The target is a DUF6894 domain-containing protein from the Rhizobium/Agrobacterium group.

Target sequence, possibly a single domain of the protein: MPRYFFSLDFSEETIADPDGGEASDLNAARDDARAAIREIAAQYLKAGIQLTLISITICDSDNRELAKVTTGEALD

Starting nanobody (VHH), numbered sequentially along the chain: QVQLVESGGGLVQPGGRLRLSCAASGFDFILLRVQWYRQSPGTERELVAAIRIALNRIDYGDSVKGRFTISRDNAKTTVYLEMNSLKPEDTATYYCSAYSLRERYWGRGTQVTVSS

Backbone model:
């Protein structure tokens, strides 16, 4: 299965994904990113922490951007 | 102040079972990628298992697939490594590692010895 790299893009910083993870295809990787944003948002809401996550950027092993899932689109 | 503390190591007979814990404090736990590595004397560190908490993405090293299980408890900010069907070749120091905010952190390690 292809390996995708998921960077977390916050307003002031980006958290890299040096190890990546496998997904069946890019659409599956986009679904994984959407679910991650929802999980982060839920945990931050429980903790009373402001959500500053802008997007998750999905890259290939050459660090080429394949997709970007925004917080707005993930949360509807 | 961030900290990773491993526990649960010990001496166990072949075929036995152990559960390692990695308590992560001072981190934003949901954002972590947590990894278990192991190292025997005279060898390089070997990736055993990894989990990216928010994505619930789990990877295992080939030598432990089917025998080891990584899991987490978000409320306790703790990652577990359940080790079943232990073999003498699993004898090593087990280290917890985490990425947070572009930095990698390491615990001090916990000893696992599988011997008759």
């Amino acid at each position: 299965m292809p390996r995708y790299f998921f960077s977390l893009d916050f307003s002031e910083e980006t958290i890299a994904d040096p190890d990546g993870g496998e997904a069946s295809d890019l659409n599956a990787a986009r679904d994984d990113a959407r679910a991650a944003i929802r999980e982060i948002a839920a945990q931050y809401l429980k903790a009373g922490i402001q959500l500053t996550l802008i997007s998750i950027t999905i890259c290939d092993s050459d660090n080429r951007e394949l997709a970007k899932v925004t917080t707005g689109e993930a949360l509807d | 102040q961030v900290q990773l503390v491993e526990s649960g190591g010990g001496l166990v007979q072949p075929g036995g079972r152990l559960r390692l814990s990695c308590a992560a404090s001072g981190f934003d736990f949901i954002l972590l990628r947590v990894q278990w590595y192991r190292q025997s004397p005279g060898t390089e560190r070997e990736l055993v298992a990894a989990i990216r908490i928010a994505l619930n993405r789990i990877d295992y090293g080939d030598s432990v697939k089917g025998r080891f299980t990584i899991s987490r408890d978000n409320a306790k900010t703790t990652v577990y490594l359940e080790m079943n069907s232990l073999k003498p070749e699993d004898t090593a120091t087990y280290y917890c590692s985490a990425y947070s905010l572009r930095e990698r952190y390491w615990g001090r390690g916990t000893q696992v010895t599988v011997s008759s």

All structures and binding effects below are computational predictions, and none is measured.

## Candidate 1

With R33->A + Q35->N + Y99->F, predicted affinity falls sharply. In the starting design, CDR1 residue R33 forms salt bridges with the target's D17 and D19, binder Q35 hydrogen-bonds to D19, and Y99 in CDR3 lies against the target's P18. The candidate has no reliable pose. Losing a positive charge beside this acidic loop is a plausible cause, though the replacements cannot be separated. The starting design remains the baseline.

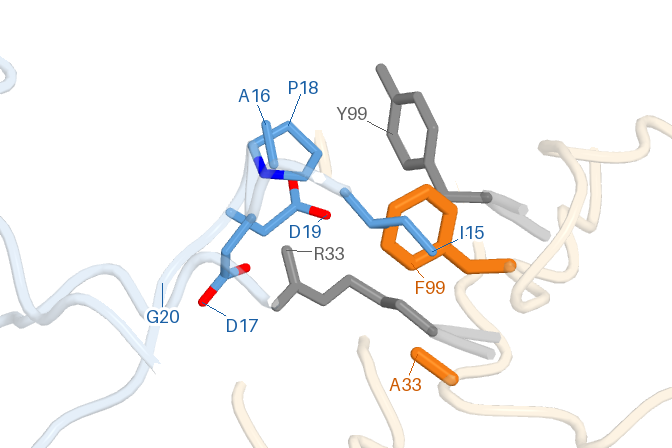
R33->A and Y99->F beside target D17, P18 and D19, with old side chains in gray, new ones in orange and target residues in blue. Dashes in these pictures mark polar contacts in a single prediction; the text follows the consensus of the predictions, so the two can differ.

## Candidate 2

R57->M, in CDR2, is predicted to be advantageous. The arginine forms a salt bridge with the target's helical D32 and a hydrogen bond to the backbone of target E22. Methionine gives up both and rests against target F6, G21 and D32. A flexible nonpolar chain may suit the aromatic F6 better than a charge that is costly to strip of water. This candidate becomes the baseline.

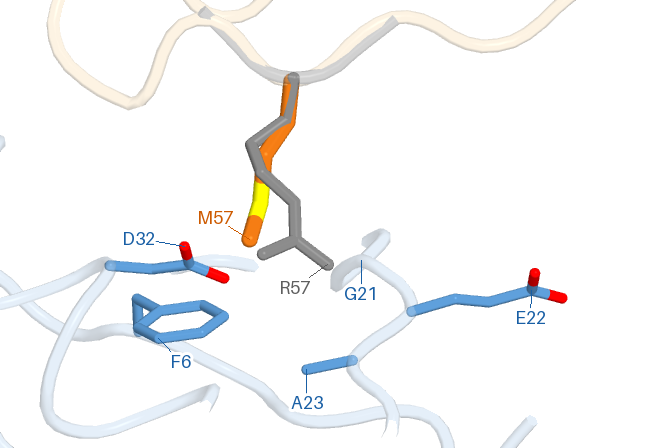
R57->M with target F6, G21, E22 and D32.

## Candidate 3

Computed binding goes far down for D28->N + R52->N + S100->I, and no dependable pose emerges. In the baseline, binder D28 hydrogen-bonds to target Y44, while S100 has no lasting contact. R52 in CDR2 pairs with target D17 and hydrogen-bonds to the backbone of target G20. Asparagine has neither the charge nor the reach of arginine, which makes position 52 a suspect, though it is not isolated here.

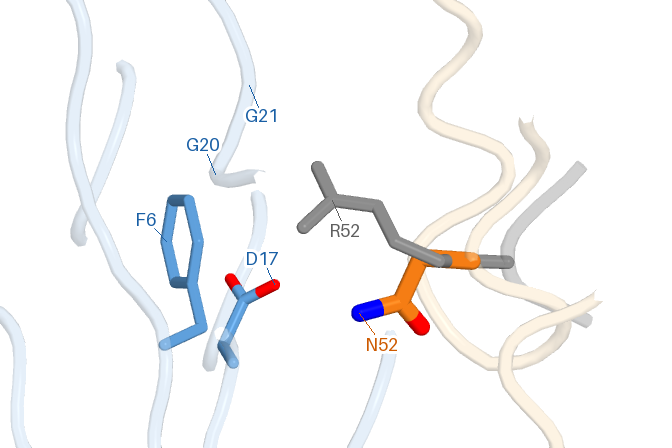
R52->N near target F6, D17, G20 and G21.

## Candidate 4

The candidate carrying R52->P + A54->I + L101->Y is predicted to bind much worse. Proline loses the arginine's links to target D17 and G20. In a shifted pose, I54 meets target F6, D32 and A36, whereas alanine sat against I40. Y101 in CDR3 keeps the leucine's contact with target I15 and adds E13.

Binder R33 and I53 also gain contacts, but CDR1 residues D28, I30 and L31 lose packing against the target's helix. The larger side chains apparently do not make up for what is lost.

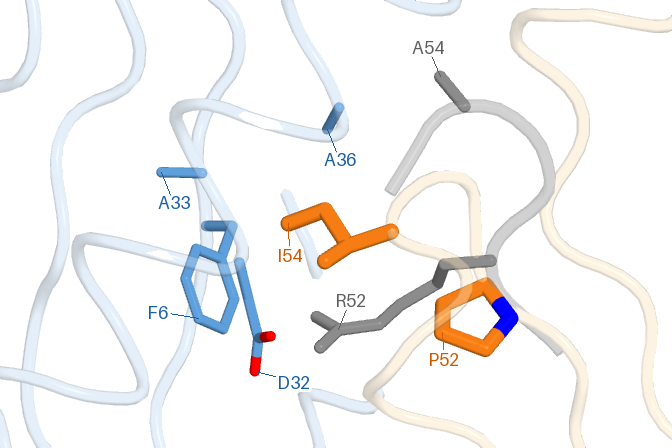
A54->I and R52->P with target F6, D32, A33 and A36, the old binder superposed on the new pose.

## Candidate 5

L31->I + D59->I + R102->Y is predicted to be severely damaging, and the model cannot place the binder with confidence. Baseline L31 in CDR1 lies against F10 on a target strand and I40 on the helix. Binder D59 only grazes target R3 and G20, and R102 makes no stable contact. Isoleucine branches closer to the backbone than leucine and may fit poorly at 31, but the other replacements could also be responsible.

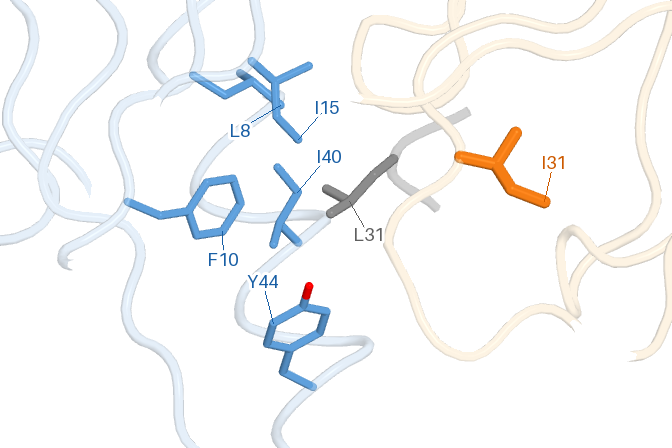
L31->I among target L8, F10, I15, I40 and Y44, the candidate overlaid on the baseline pose.

## Candidate 6

Predicted affinity falls with S100->A. Neither side chain at this CDR3 position holds a steady contact with the target. Elsewhere, binder R33 loses its salt bridge and packing with target D19 while gaining a hydrogen bond to the backbone of target A16, and binder L55 picks up target D32. The effect seems indirect, perhaps through the way the serine supports the binder's loops.

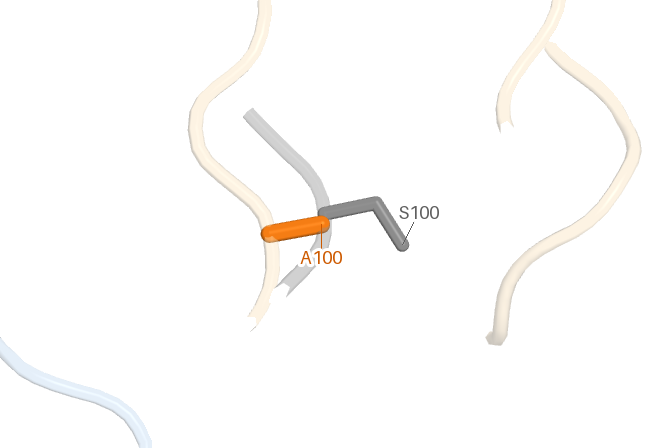
S100->A, with no target residue near enough to be drawn.

## Candidate 7

D28->Y sends computed binding steeply down. The aspartate in CDR1 both hydrogen-bonds to and lies against Y44 on the target's helix, and with tyrosine no credible pose is found. Since this is the only replacement, the position evidently matters. A large ring probably cannot reproduce the hydrogen bond made by a short polar side chain.

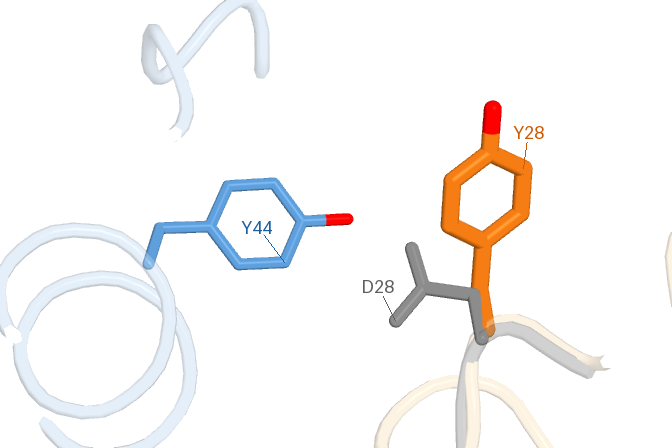
D28->Y next to target Y44, the candidate overlaid on the baseline pose.

## Candidate 8

With R52->D alone, the binder is predicted to bind far worse and has no trustworthy pose. The replacement removes the salt bridge with target D17 and the hydrogen bond to the target's G20 backbone. It also brings a negative charge toward a loop that carries D17 and D19, so repulsion likely adds to the loss.

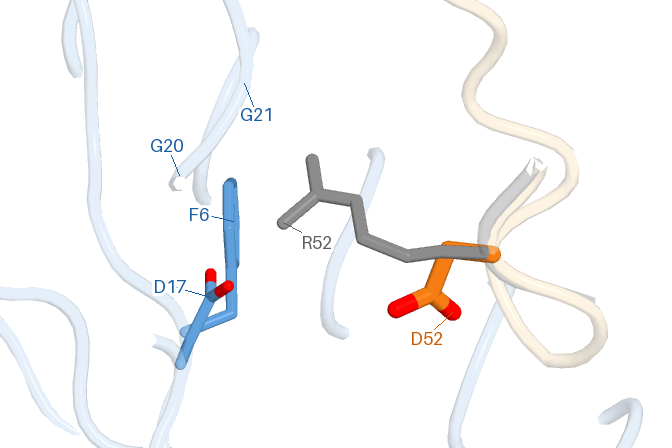
R52->D near target F6, D17, G20 and G21, the candidate overlaid on the baseline pose.

## Candidate 9

A large fall in predicted affinity follows D28->S + R52->K + M57->F. The pose is too uncertain for new contacts to be read. Serine may be too short to reach target Y44. Lysine keeps the charge that pairs with target D17 but lacks arginine's broad hydrogen-bonding head, and phenylalanine is stiffer than the methionine lying against target F6, G21 and D32. Any of these could contribute.

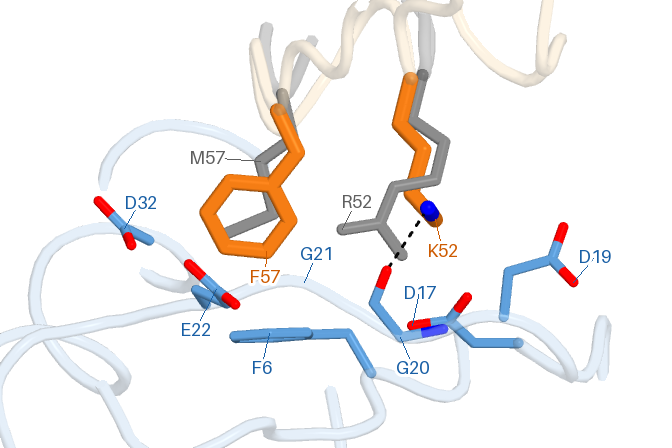
R52->K and M57->F with target F6, D17, G20, G21 and D32.

## Candidate 10

D28->S + I30->T + M57->D is predicted to be highly damaging, again without a settled pose. Baseline I30 in CDR1 spreads over E39, I40, Q43 and Y44 of the target's helix, and threonine offers less nonpolar surface there. Aspartate at binder position 57 would face the like-charged target D32, while serine at 28 may miss target Y44. The individual costs are unknown.

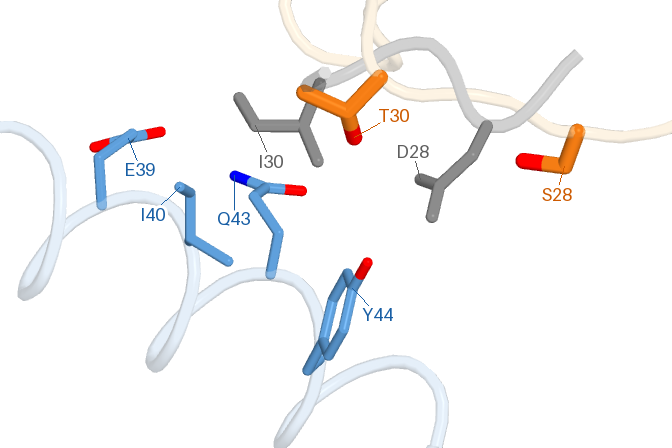
I30->T and D28->S against target E39, I40, Q43 and Y44, the candidate overlaid on the baseline pose.

## Candidate 11

For I30->E, computed binding goes down heavily. The isoleucine covers a helical patch on the target that includes I40 and Y44, while the glutamate version yields no reliable pose. A carboxylate here would be partly buried and close to the target's own E39, which suggests that the patch needs a nonpolar partner.

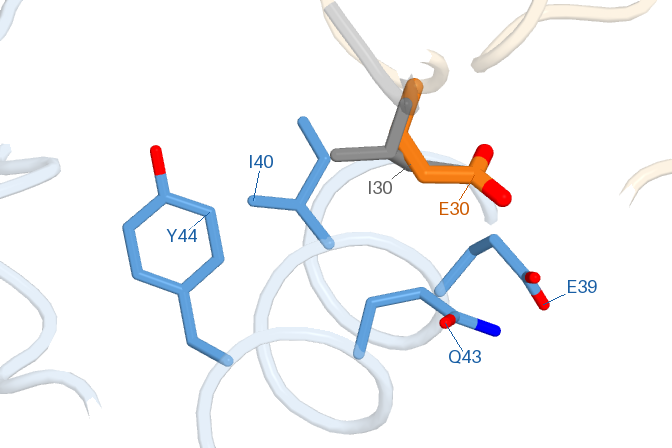
I30->E facing target E39, I40, Q43 and Y44.

## Candidate 12

With D28->N + L55->F + L101->N, predicted affinity rises strongly. N28 keeps the hydrogen bond to target Y44, though not the packing. In CDR2, leucine at 55 touches target F6 and A36, and phenylalanine extends this to the strand residues L8 and I56. N101 gives up the leucine's contact with target I15. Binder R52 now lies against target D17 and hydrogen-bonds to the backbone of target F6.

Fuller packing between the target's helix and strands is a plausible source of the gain, although this candidate alone cannot apportion it. All three replacements enter the new baseline.

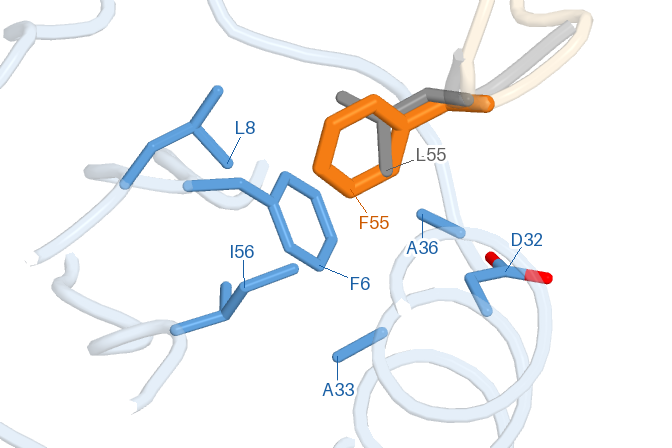
L55->F among target F6, L8, D32, A33, A36 and I56.

## Candidate 13

Restoring leucine with F55->L is predicted to be very damaging. The smaller side chain keeps target F6 and A36 but no longer reaches L8 or I56. Binder M57 gains a contact with target G21, yet R33 loses its salt bridge to target D17 and R52 its hydrogen bond to the target's F6 backbone. This reversal isolates F55 as important to the baseline. The ring seems both to fill a hydrophobic pocket and to steady the nearby polar contacts.

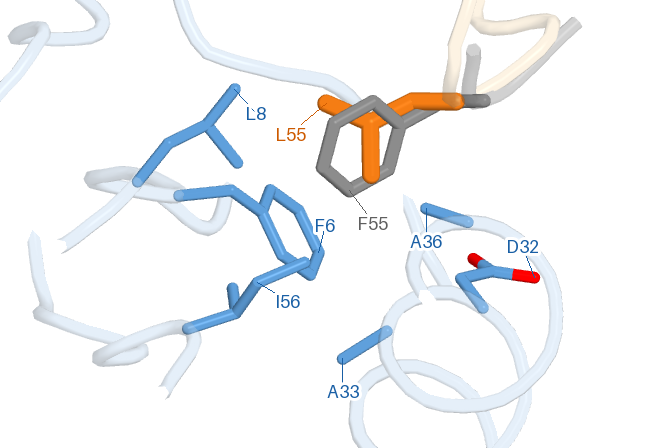
F55->L in the site formed by target F6, L8, A36 and I56.

## Candidate 14

The binder with I30->H + R33->A + R52->I is predicted to bind much worse, and it adopts a different pose. H30 leaves the target's helix for I15, D17 and the backbone of F6. A33 and I52 move the other way, A33 to target E39 and Q43, and I52 to I40, Q43 and Y44. Both arginines that paired with target D17 are gone, so the binder may have lost what orients it.

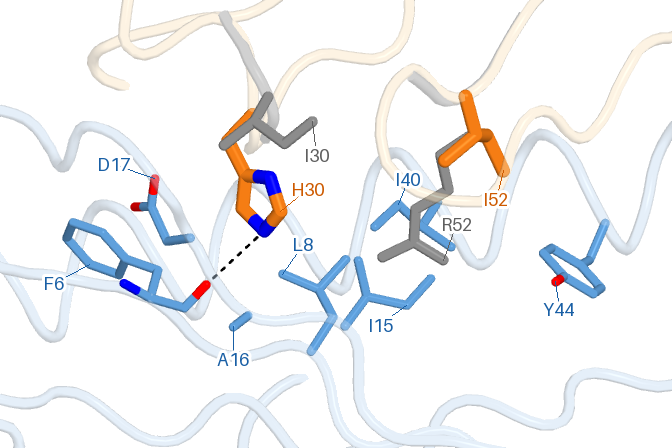
I30->H and R52->I with target F6, I15, D17, I40 and Y44, the old binder superposed on the new pose.

## Candidate 15

R52->S brings a large fall in predicted affinity. Serine makes no lasting contact, so the salt bridge with target D17 and the hydrogen bond to the target's F6 backbone both vanish. Binder Q35 and R104 form a hydrogen bond and a salt bridge, respectively, with target D19, but these apparently cannot stand in for the arginine at 52.

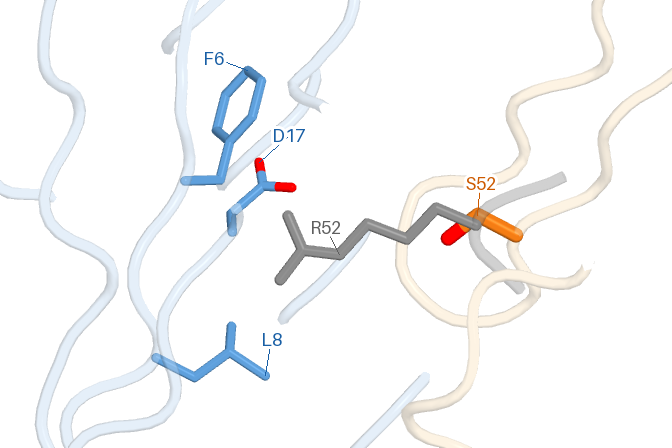
R52->S near target F6, L8 and D17.

## Candidate 16

Computed binding goes far down with L31->Y + R33->E + F55->E, leaving no convincing pose. Tyrosine adds bulk where leucine fits against target F10 and I40. Glutamate at 33 would face target D17 and D19, the arginine's former partners, and glutamate at 55 would put a charge among target F6, L8, A36 and I56. Each is a plausible mismatch, though their effects cannot be told apart.

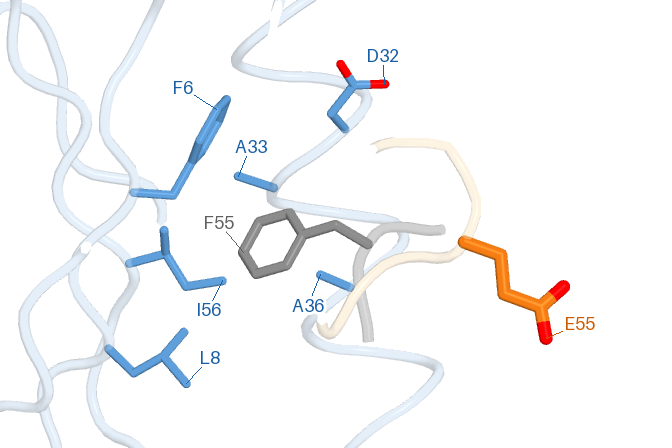
F55->E among target F6, L8, A36 and I56, the candidate overlaid on the baseline pose.

## Candidate 17

R52->F is predicted to be damaging. The ring only brushes target F6 and D17, without the arginine's hydrogen bond or salt bridge. Binder R33 gains a hydrogen bond to the target's G20 backbone and F55 touches target D32, but I30 loses target Y44 and binder D59 comes near the like-charged target E22. The loss is smaller than with serine on the same baseline, so bulk may replace part of what arginine provides.

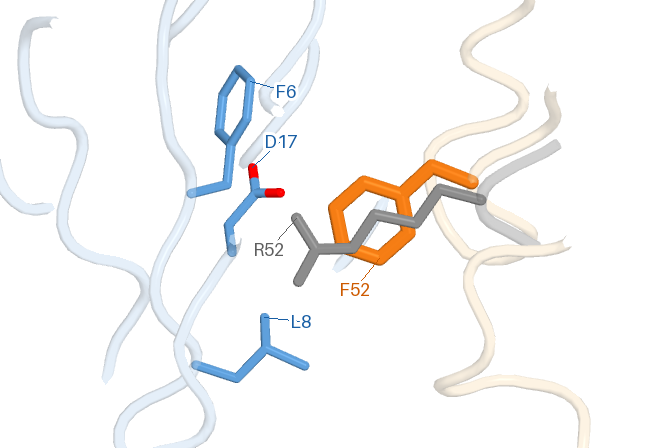
R52->F near target F6, L8 and D17.

## Candidate 18

With N28->T + I30->L + I58->T, predicted affinity falls. T28 loses the hydrogen bond to target Y44, and L30 keeps target E39, I40 and Q43 but also lets go of Y44. Binder position 58 has no steady contact in either form. Binder R52 and N101 gain packing with target F6 and I15, respectively, while R33 loses packing with target D19. Releasing Y44 is a likely explanation, though no replacement is isolated.

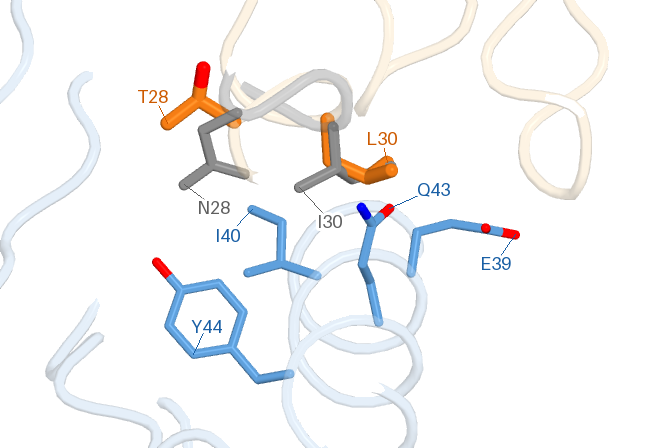
I30->L and N28->T beside target E39, I40, Q43 and Y44.

## Final design

Candidate 12 is the best overall, carrying D28->N + L55->F + R57->M + L101->N relative to the start. It is predicted to bind far better than the starting nanobody, and its modelled interface is confident.

Final sequence: QVQLVESGGGLVQPGGRLRLSCAASGFNFILLRVQWYRQSPGTERELVAAIRIAFNMIDYGDSVKGRFTISRDNAKTTVYLEMNSLKPEDTATYYCSAYSNRERYWGRGTQVTVSS

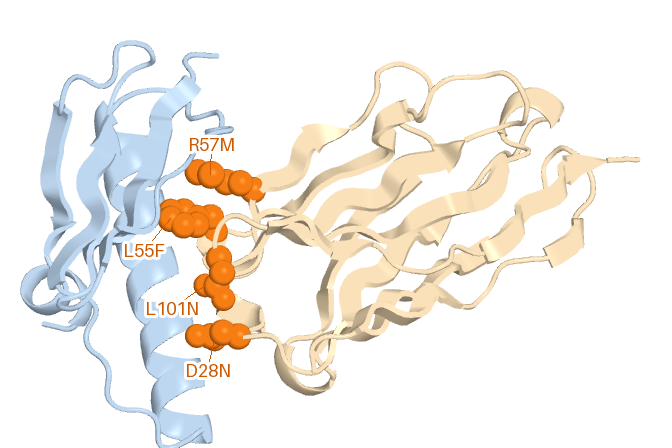
The final complex, with the target in pale blue, the binder in pale orange and the side chains that differ from the start as orange spheres.

## What the predictions favor

CDR1 and CDR2 carry the interface. Against the target's helix and strands, the predictions favor well-fitted nonpolar side chains: phenylalanine at binder position 55 to reach target F6, L8, A36 and I56, methionine at 57 against F6 and D32, and isoleucine at 30 across E39, I40, Q43 and Y44. Binder L31 and A54 complete the packing on target I40, though neither is tested alone. Position 28 appears to need a compact polar residue, asparagine or aspartate, that hydrogen-bonds to target Y44.

At the target's acidic loop, the predictions favor arginine at binder position 52, pairing with D17 and bonding to the target backbone. No candidate that replaces it does as well. Binder R33 pairs with target D17 and D19, and every candidate lacking it does much worse, though always alongside other replacements. Binder D59 adds a salt bridge to target R3. In CDR3, the contact of position 101 with target I15 seems dispensable, while serine at 100 is preferred to alanine despite making no steady contact.

The changes to avoid are acidic residues at binder positions 30 and 52, and probably at 33, 55 and 57, along with a bulky ring at 28 and shrinking the phenylalanine at 55 to leucine.